The starting design is an 81-residue minibinder that lays its second and third helices across the strands of a GTP binding protein from stony corals (Scleractinia). However plausible they look, the structures and binding effects described here are all computed, and none is measured.

The target, possibly one domain of the full protein: MVLTDPVQKPRSCLGFWADVFLLFHTTSISKRFQATVYIGNVIQTAVIEEMNKDSLRTGQRAKVRFRFIKQPEYIRQGSRIFFREGHTKGVGQVLNVIIHNPDTDR

The starting binder: ESLIEILREIRRVLRNMGEEQLVMLVENIIDFYEENGERRISVFIEFLEDLYDLIEDKDDEKLKKLVEKLKAAIKELKKMQ

This is the structural model for those sequences.
Amino acid sequence: MVLTDPVQKPRSCLGFWADVFLLFHTTSISKRFQATVYIGNVIQTAVIEEMNKDSLRTGQRAKVRFRFIKQPEYIRQGSRIFFREGHTKGVGQVLNVIIHNPDTDR
Amino acid sequence: ESLIEILREIRRVLRNMGEEQLVMLVENIIDFYEENGERRISVFIEFLEDLYDLIEDKDDEKLKKLVEKLKAAIKELKKMQ
């Protein structure tokens, strides 16, 4: 049965929590902000779905939950993040990965 | 001499200045290069330009010299595209 899933294979994720810091001048960012995210080999647009503040301005830090909008990606906890959109730039670090488990997503 | 050595020197100077968030950016750039090599050179150049824009105005003598080296390295990389 091919559904004996190779359990040792890494699972992809659509979402991850990150600790981020906004580097460049901009007005502010909030939930639903989209940016290109760079994590190692991963380059994809992600959207902020949750944030522990109402808005984030230059020089501030927040915990945010990103979700990739095109496809799942393999991301490791502790990986460094760069994100960019227009003049907005920020850095961060992956806090934890939200793994989509097909068996529990019913 | 090498671009990675220039970046490590920039990181050291920025850390000494207490610029920890810029240190994180430099670390991201180094990580990106080590993960991707020259496969994504145009993205690497964009990262280097972002770093340059963020540090060019800093008033530190060691950093000013490194900024000039970074600018020259970016120019050379752009010729290779």

On binder helix 2, Gln21 rests on target Phe21, while Met24 and Leu25 share a hydrophobic patch formed by target Leu23, Phe82 and Val91. Binder Glu27, Asn28 and Asp31 gather around target Arg80. From helix 3, Val43 and Phe47 meet target Tyr38, Leu54 touches target Leu23, and Glu46 and Asp50 form salt bridges with the basic pair of target Arg84 and Lys89. Each mutation is made in the best binder so far, called the baseline.

When p.Met24Ile is introduced, the predicted complex is weaker. Met24 lies against target Val91 and Gly92 in the baseline, but the mutant cannot be placed reliably on the target, so there are no new contacts to explain the loss. Methionine stays.

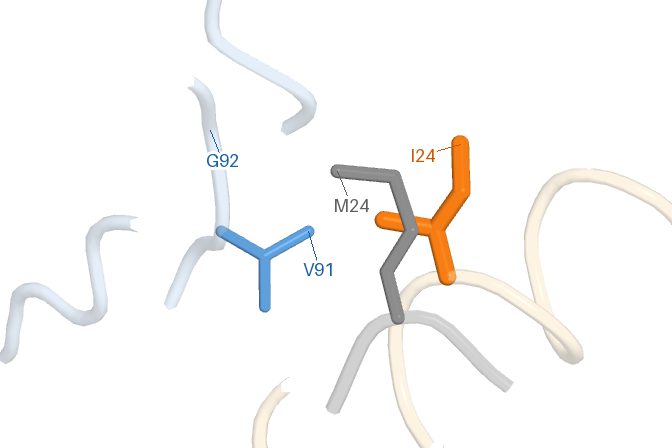
The p.Met24Ile site with target Val91 and Gly92, showing the old side chain in gray, the new one in orange and target residues in blue. Dashes in these pictures mark polar contacts in a single prediction; the description keeps to bonds found in a majority of the models.

For p.Gln21His, the predicted result is a gain in binding over the baseline. Histidine leans on target Phe21 just as glutamine does, and its flat ring may be the better match for an aromatic neighbor. His21 joins the baseline.

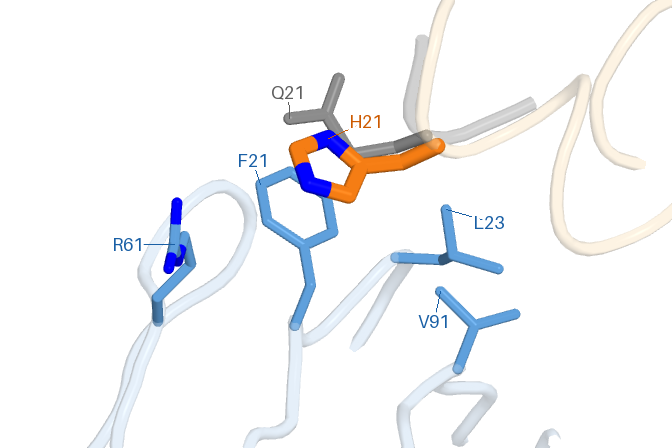
The p.Gln21His site among target Phe21, Leu23, Arg61 and Val91.

The binder bearing p.Glu35Arg, on helix 2, is predicted to perform like the baseline. Either side chain touches Gly40 in a target loop, which offers no charge to pair with. Binder Glu46 loses its packing against target Arg84 at no evident cost, and Glu35 is retained.

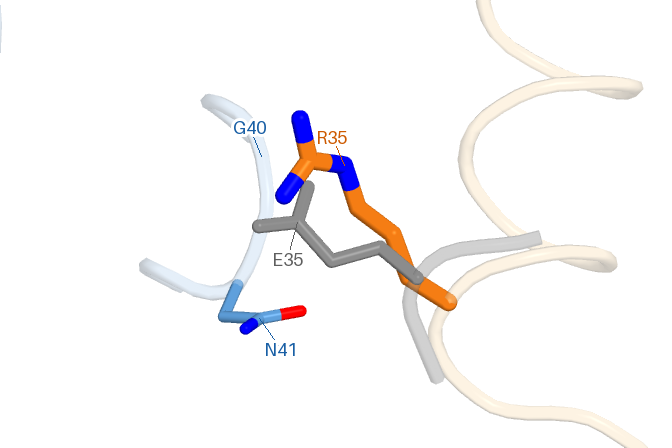
The p.Glu35Arg site beside target Gly40 and Asn41.

Judged against the baseline, p.Asn28Ile confers greatly improved binding in the model. Asparagine lies against target Arg80 and hydrogen-bonds to the backbone of target Ile81. Isoleucine gives up that bond, keeps Arg80 and reaches target Phe82. Covering this aromatic ring is probably worth more than the hydrogen bond, since a polar group must shed water before it can be buried.

Other contacts shift too. Binder Leu22 replaces Leu25 against target Leu23, Asp31 loses its salt bridge to target Arg80, and Glu35 leaves target Gly40. The baseline now carries His21 and Ile28.

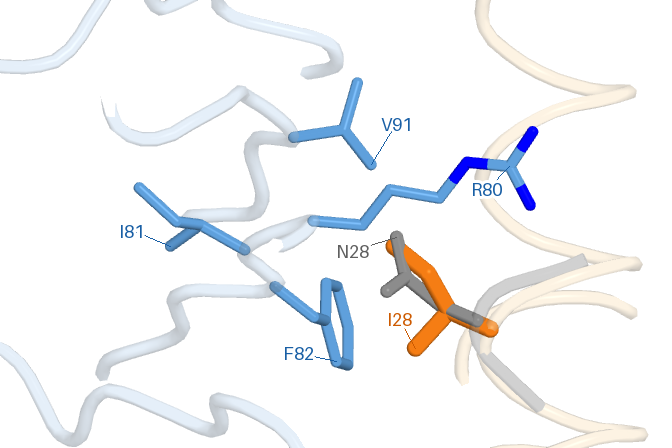
The p.Asn28Ile site with target Arg80, Ile81, Phe82 and Val91.

Computed binding strength for p.Glu27Lys seems level with the baseline. Lysine still lies along target Arg80, but a salt bridge becomes a close pair of positive charges. Tolerance of this reversal suggests that the bridge contributes little. The mutation is not kept.

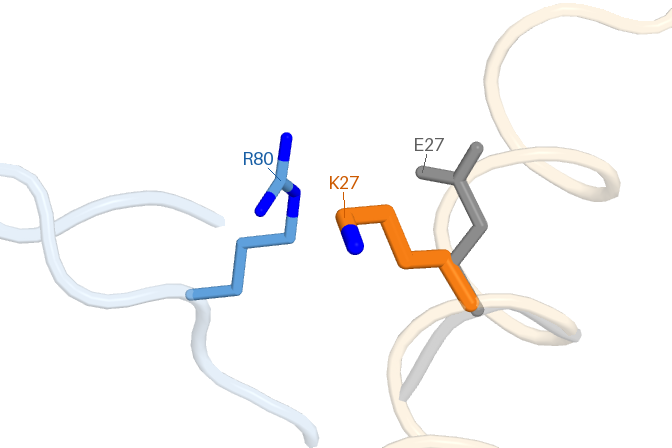
The p.Glu27Lys site next to target Arg80.

When p.Glu35Arg is introduced again, now alongside Ile28, the modelled complex is about as tight as before. Glu35 has no lasting contact in this baseline, and arginine only grazes target Asn41, so the position appears peripheral. The baseline stands.

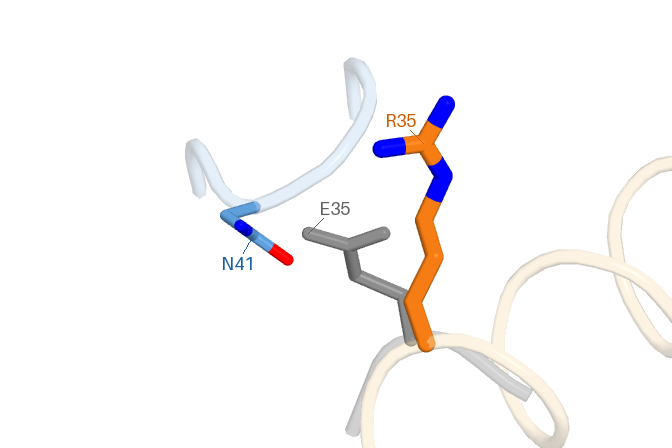
The p.Glu35Arg site near target Asn41.

Testing p.Val43Thr on helix 3 gives predicted parity with the baseline. Threonine has nearly the shape of valine, with a hydroxyl in place of one methyl, and it preserves the contact with target Tyr38. Valine remains.

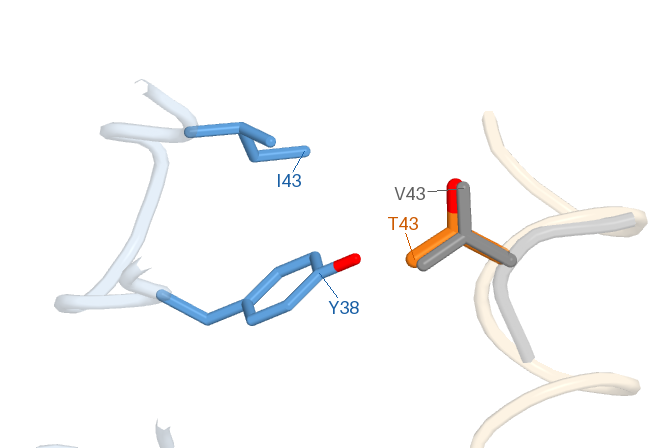
The p.Val43Thr site with target Tyr38 and Ile43.

The p.Glu27Gln mutant is expected to bind much like the baseline. Neutral glutamine forfeits the salt bridge and only brushes target Arg80, while binder Asp31 picks up a bridge to that arginine, perhaps compensating. Glu27 stays.

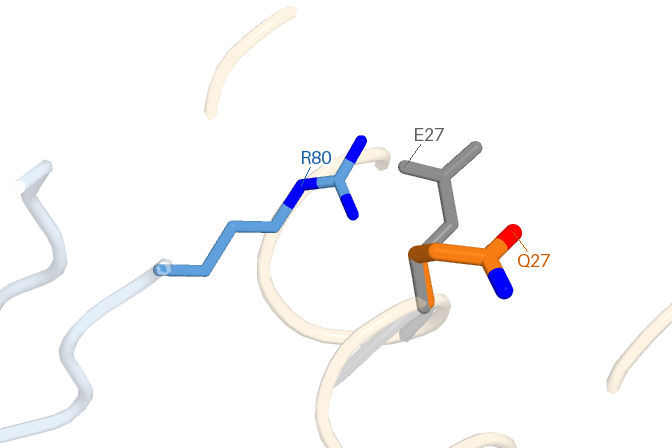
The p.Glu27Gln site beside target Arg80.

Relative to the baseline, p.Leu25Gln sharply diminishes predicted binding. Leu25 sits on target Phe82 and Val91, where a polar amide would presumably lose its water without finding hydrogen-bond partners. The mutant has no dependable bound arrangement against which to check that idea, and it is discarded.

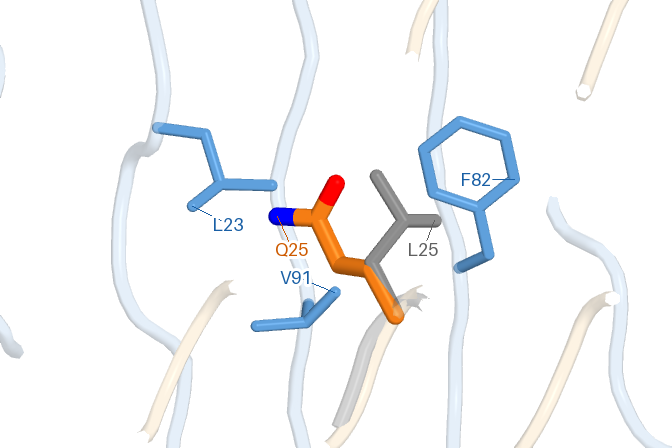
The p.Leu25Gln mutant overlaid on the baseline's pose, with target Leu23, Phe82 and Val91.

For p.His21Tyr, modelled affinity looks on a par with the baseline. Both rings contact target Phe21 and Val91, and tyrosine also reaches target Arg61 and hydrogen-bonds to it. The added bond brings no clear benefit, possibly because water serves the arginine equally well. Histidine is kept.

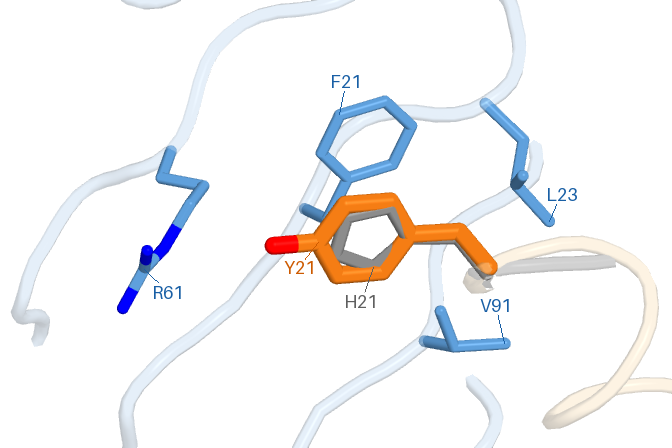
The p.His21Tyr site among target Phe21, Leu23, Arg61 and Val91.

With p.Leu54Gln in helix 3, the computed complex is weaker. Leucine nestles against target Leu23 and Lys89, whereas glutamine only skims these two and target Phe24. Lost nonpolar packing is the likely cause. Binder Ile28 gains contact with target Val91 and Asp31 bridges to target Arg80, but these do not make up the difference, so Leu54 remains.

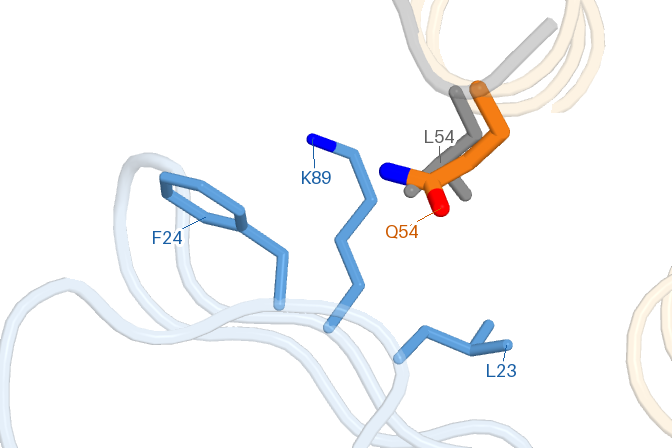
The p.Leu54Gln site with target Leu23, Phe24 and Lys89.

For p.Glu27Trp, the binding prediction is a tie with the baseline. The large ring rests on target Arg80, and the salt bridge to that residue again passes to binder Asp31. Added bulk seems to matter as little as charge here, and the mutation is left behind.

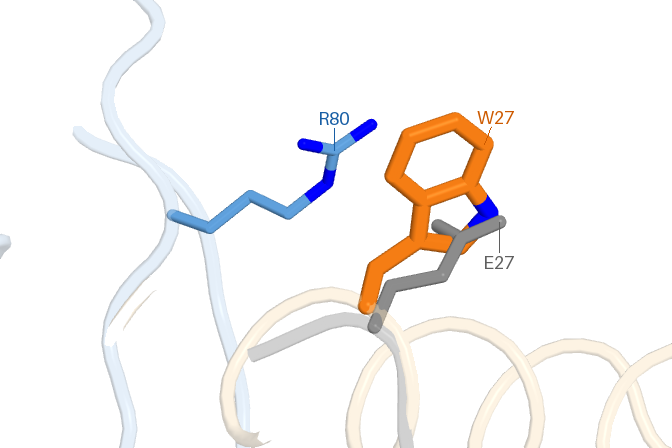
The p.Glu27Trp site next to target Arg80.

The binder bearing p.Val43Ala is predicted to underperform the baseline. Alanine loses valine's contact with target Tyr38 and finds no stable replacement. Since threonine is tolerated, the position seems to need reach more than a purely hydrocarbon side chain. Val43 is retained.

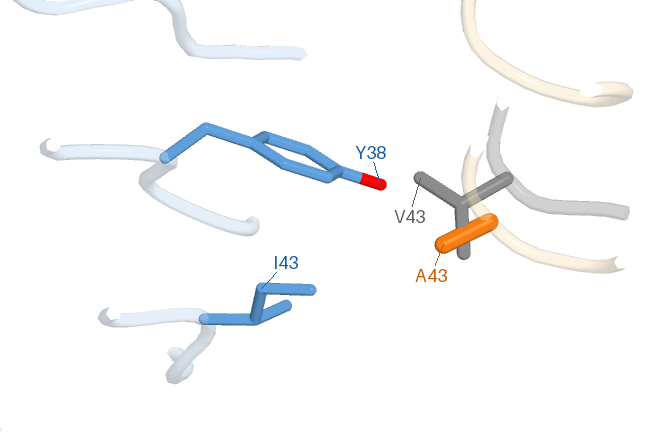
The p.Val43Ala site with target Tyr38 and Ile43.

Compared with the baseline, p.Asp50Gln makes no appreciable change to computed binding. Aspartate touches target Phe82 and Lys89 and forms salt bridges with target Arg84 and Lys89. Glutamine lies against all three and hydrogen-bonds to the lysine, while binder Glu46 gains a hydrogen bond to target Tyr38. These contacts may offset the lost charge pairing. Asp50 stays.

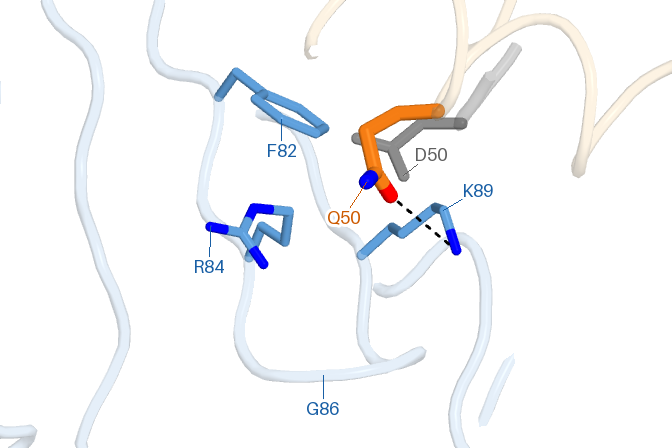
The p.Asp50Gln site among target Phe82, Arg84, Gly86 and Lys89.

Predicted binding strength for p.Leu25Tyr is far lower than for the baseline. Tyrosine keeps leucine's contacts with target Phe82 and Val91 and adds target Leu23, although binder Asp50 comes away from target Phe82. The contacts alone hardly explain so large a loss. Taken with the glutamine result, it suggests a snug site that accommodates polar groups or extra bulk poorly. Leucine is kept.

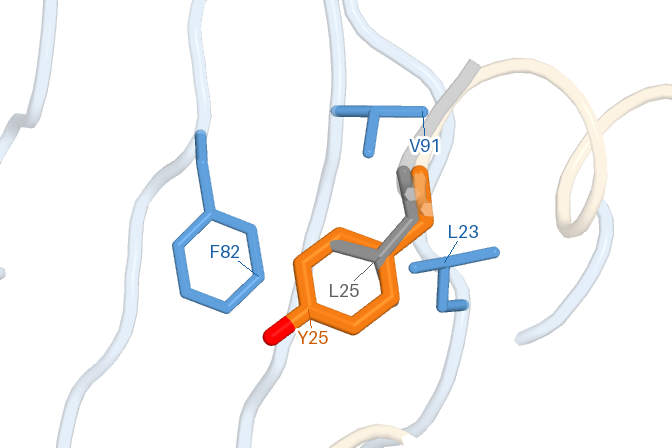
The p.Leu25Tyr site with target Leu23, Phe82 and Val91.

When p.Met24Ile is introduced into the baseline carrying His21 and Ile28, the predicted complex is essentially no different in strength. Both side chains rest on target Val91, and methionine is retained. The same mutation is harmful in the starting design, where Met24 also touches target Gly92, so its effect appears to depend on the surrounding interface.

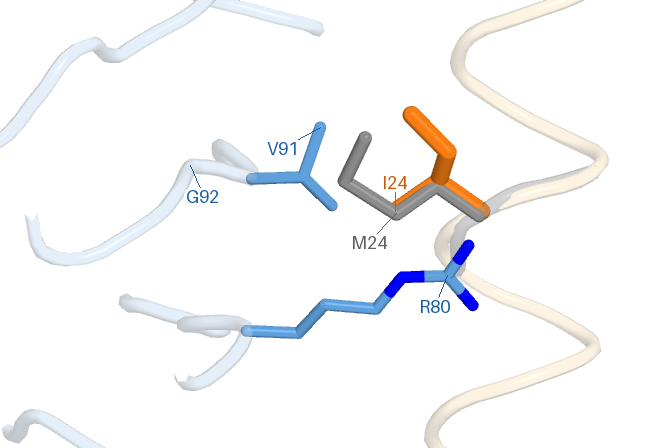
The p.Met24Ile site with target Arg80, Val91 and Gly92.

The best design overall is p.Gln21His + p.Asn28Ile, which has a confidently modelled interface and is predicted to bind far better than the start.

Its sequence: ESLIEILREIRRVLRNMGEEHLVMLVEIIIDFYEENGERRISVFIEFLEDLYDLIEDKDDEKLKKLVEKLKAAIKELKKMQ

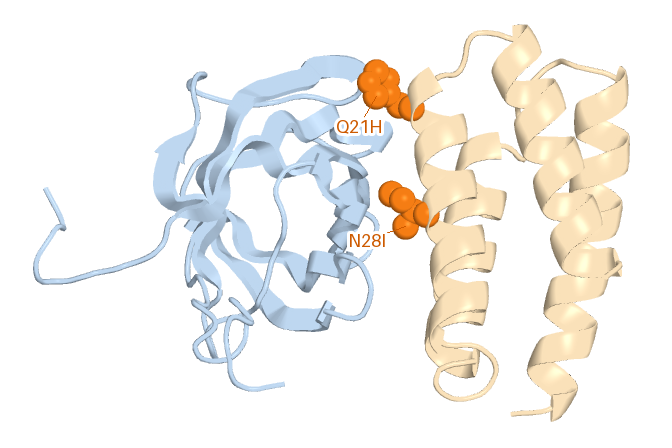
The whole final complex, with the target in pale blue, the binder in pale orange and the side chains changed by p.Gln21His + p.Asn28Ile as orange spheres.

Against this target, the predictions favor a binder that covers target Leu23, Phe82 and Val91 with well-fitting nonpolar side chains. On binder helix 2, that means leucine at 25 and isoleucine at 28, supported by Leu22 and by methionine at 24 (or isoleucine, in the final background). A histidine or tyrosine ring at 21 suits target Phe21. On helix 3, they favor leucine at 54 and a side chain at 43 large enough to reach target Tyr38, such as valine or threonine. Binder Phe47 spans target Tyr38 and Phe82, though no mutant tests its importance.

The charged binder positions tested are more forgiving: 27 accepts varied chemistry, 35 takes either charge, and 50 takes aspartate or glutamine, all without predicted gain. The changes to avoid are a polar or bulky side chain at 25, an amide in place of the hydrocarbon at 28 or 54, and shortening 43 to alanine.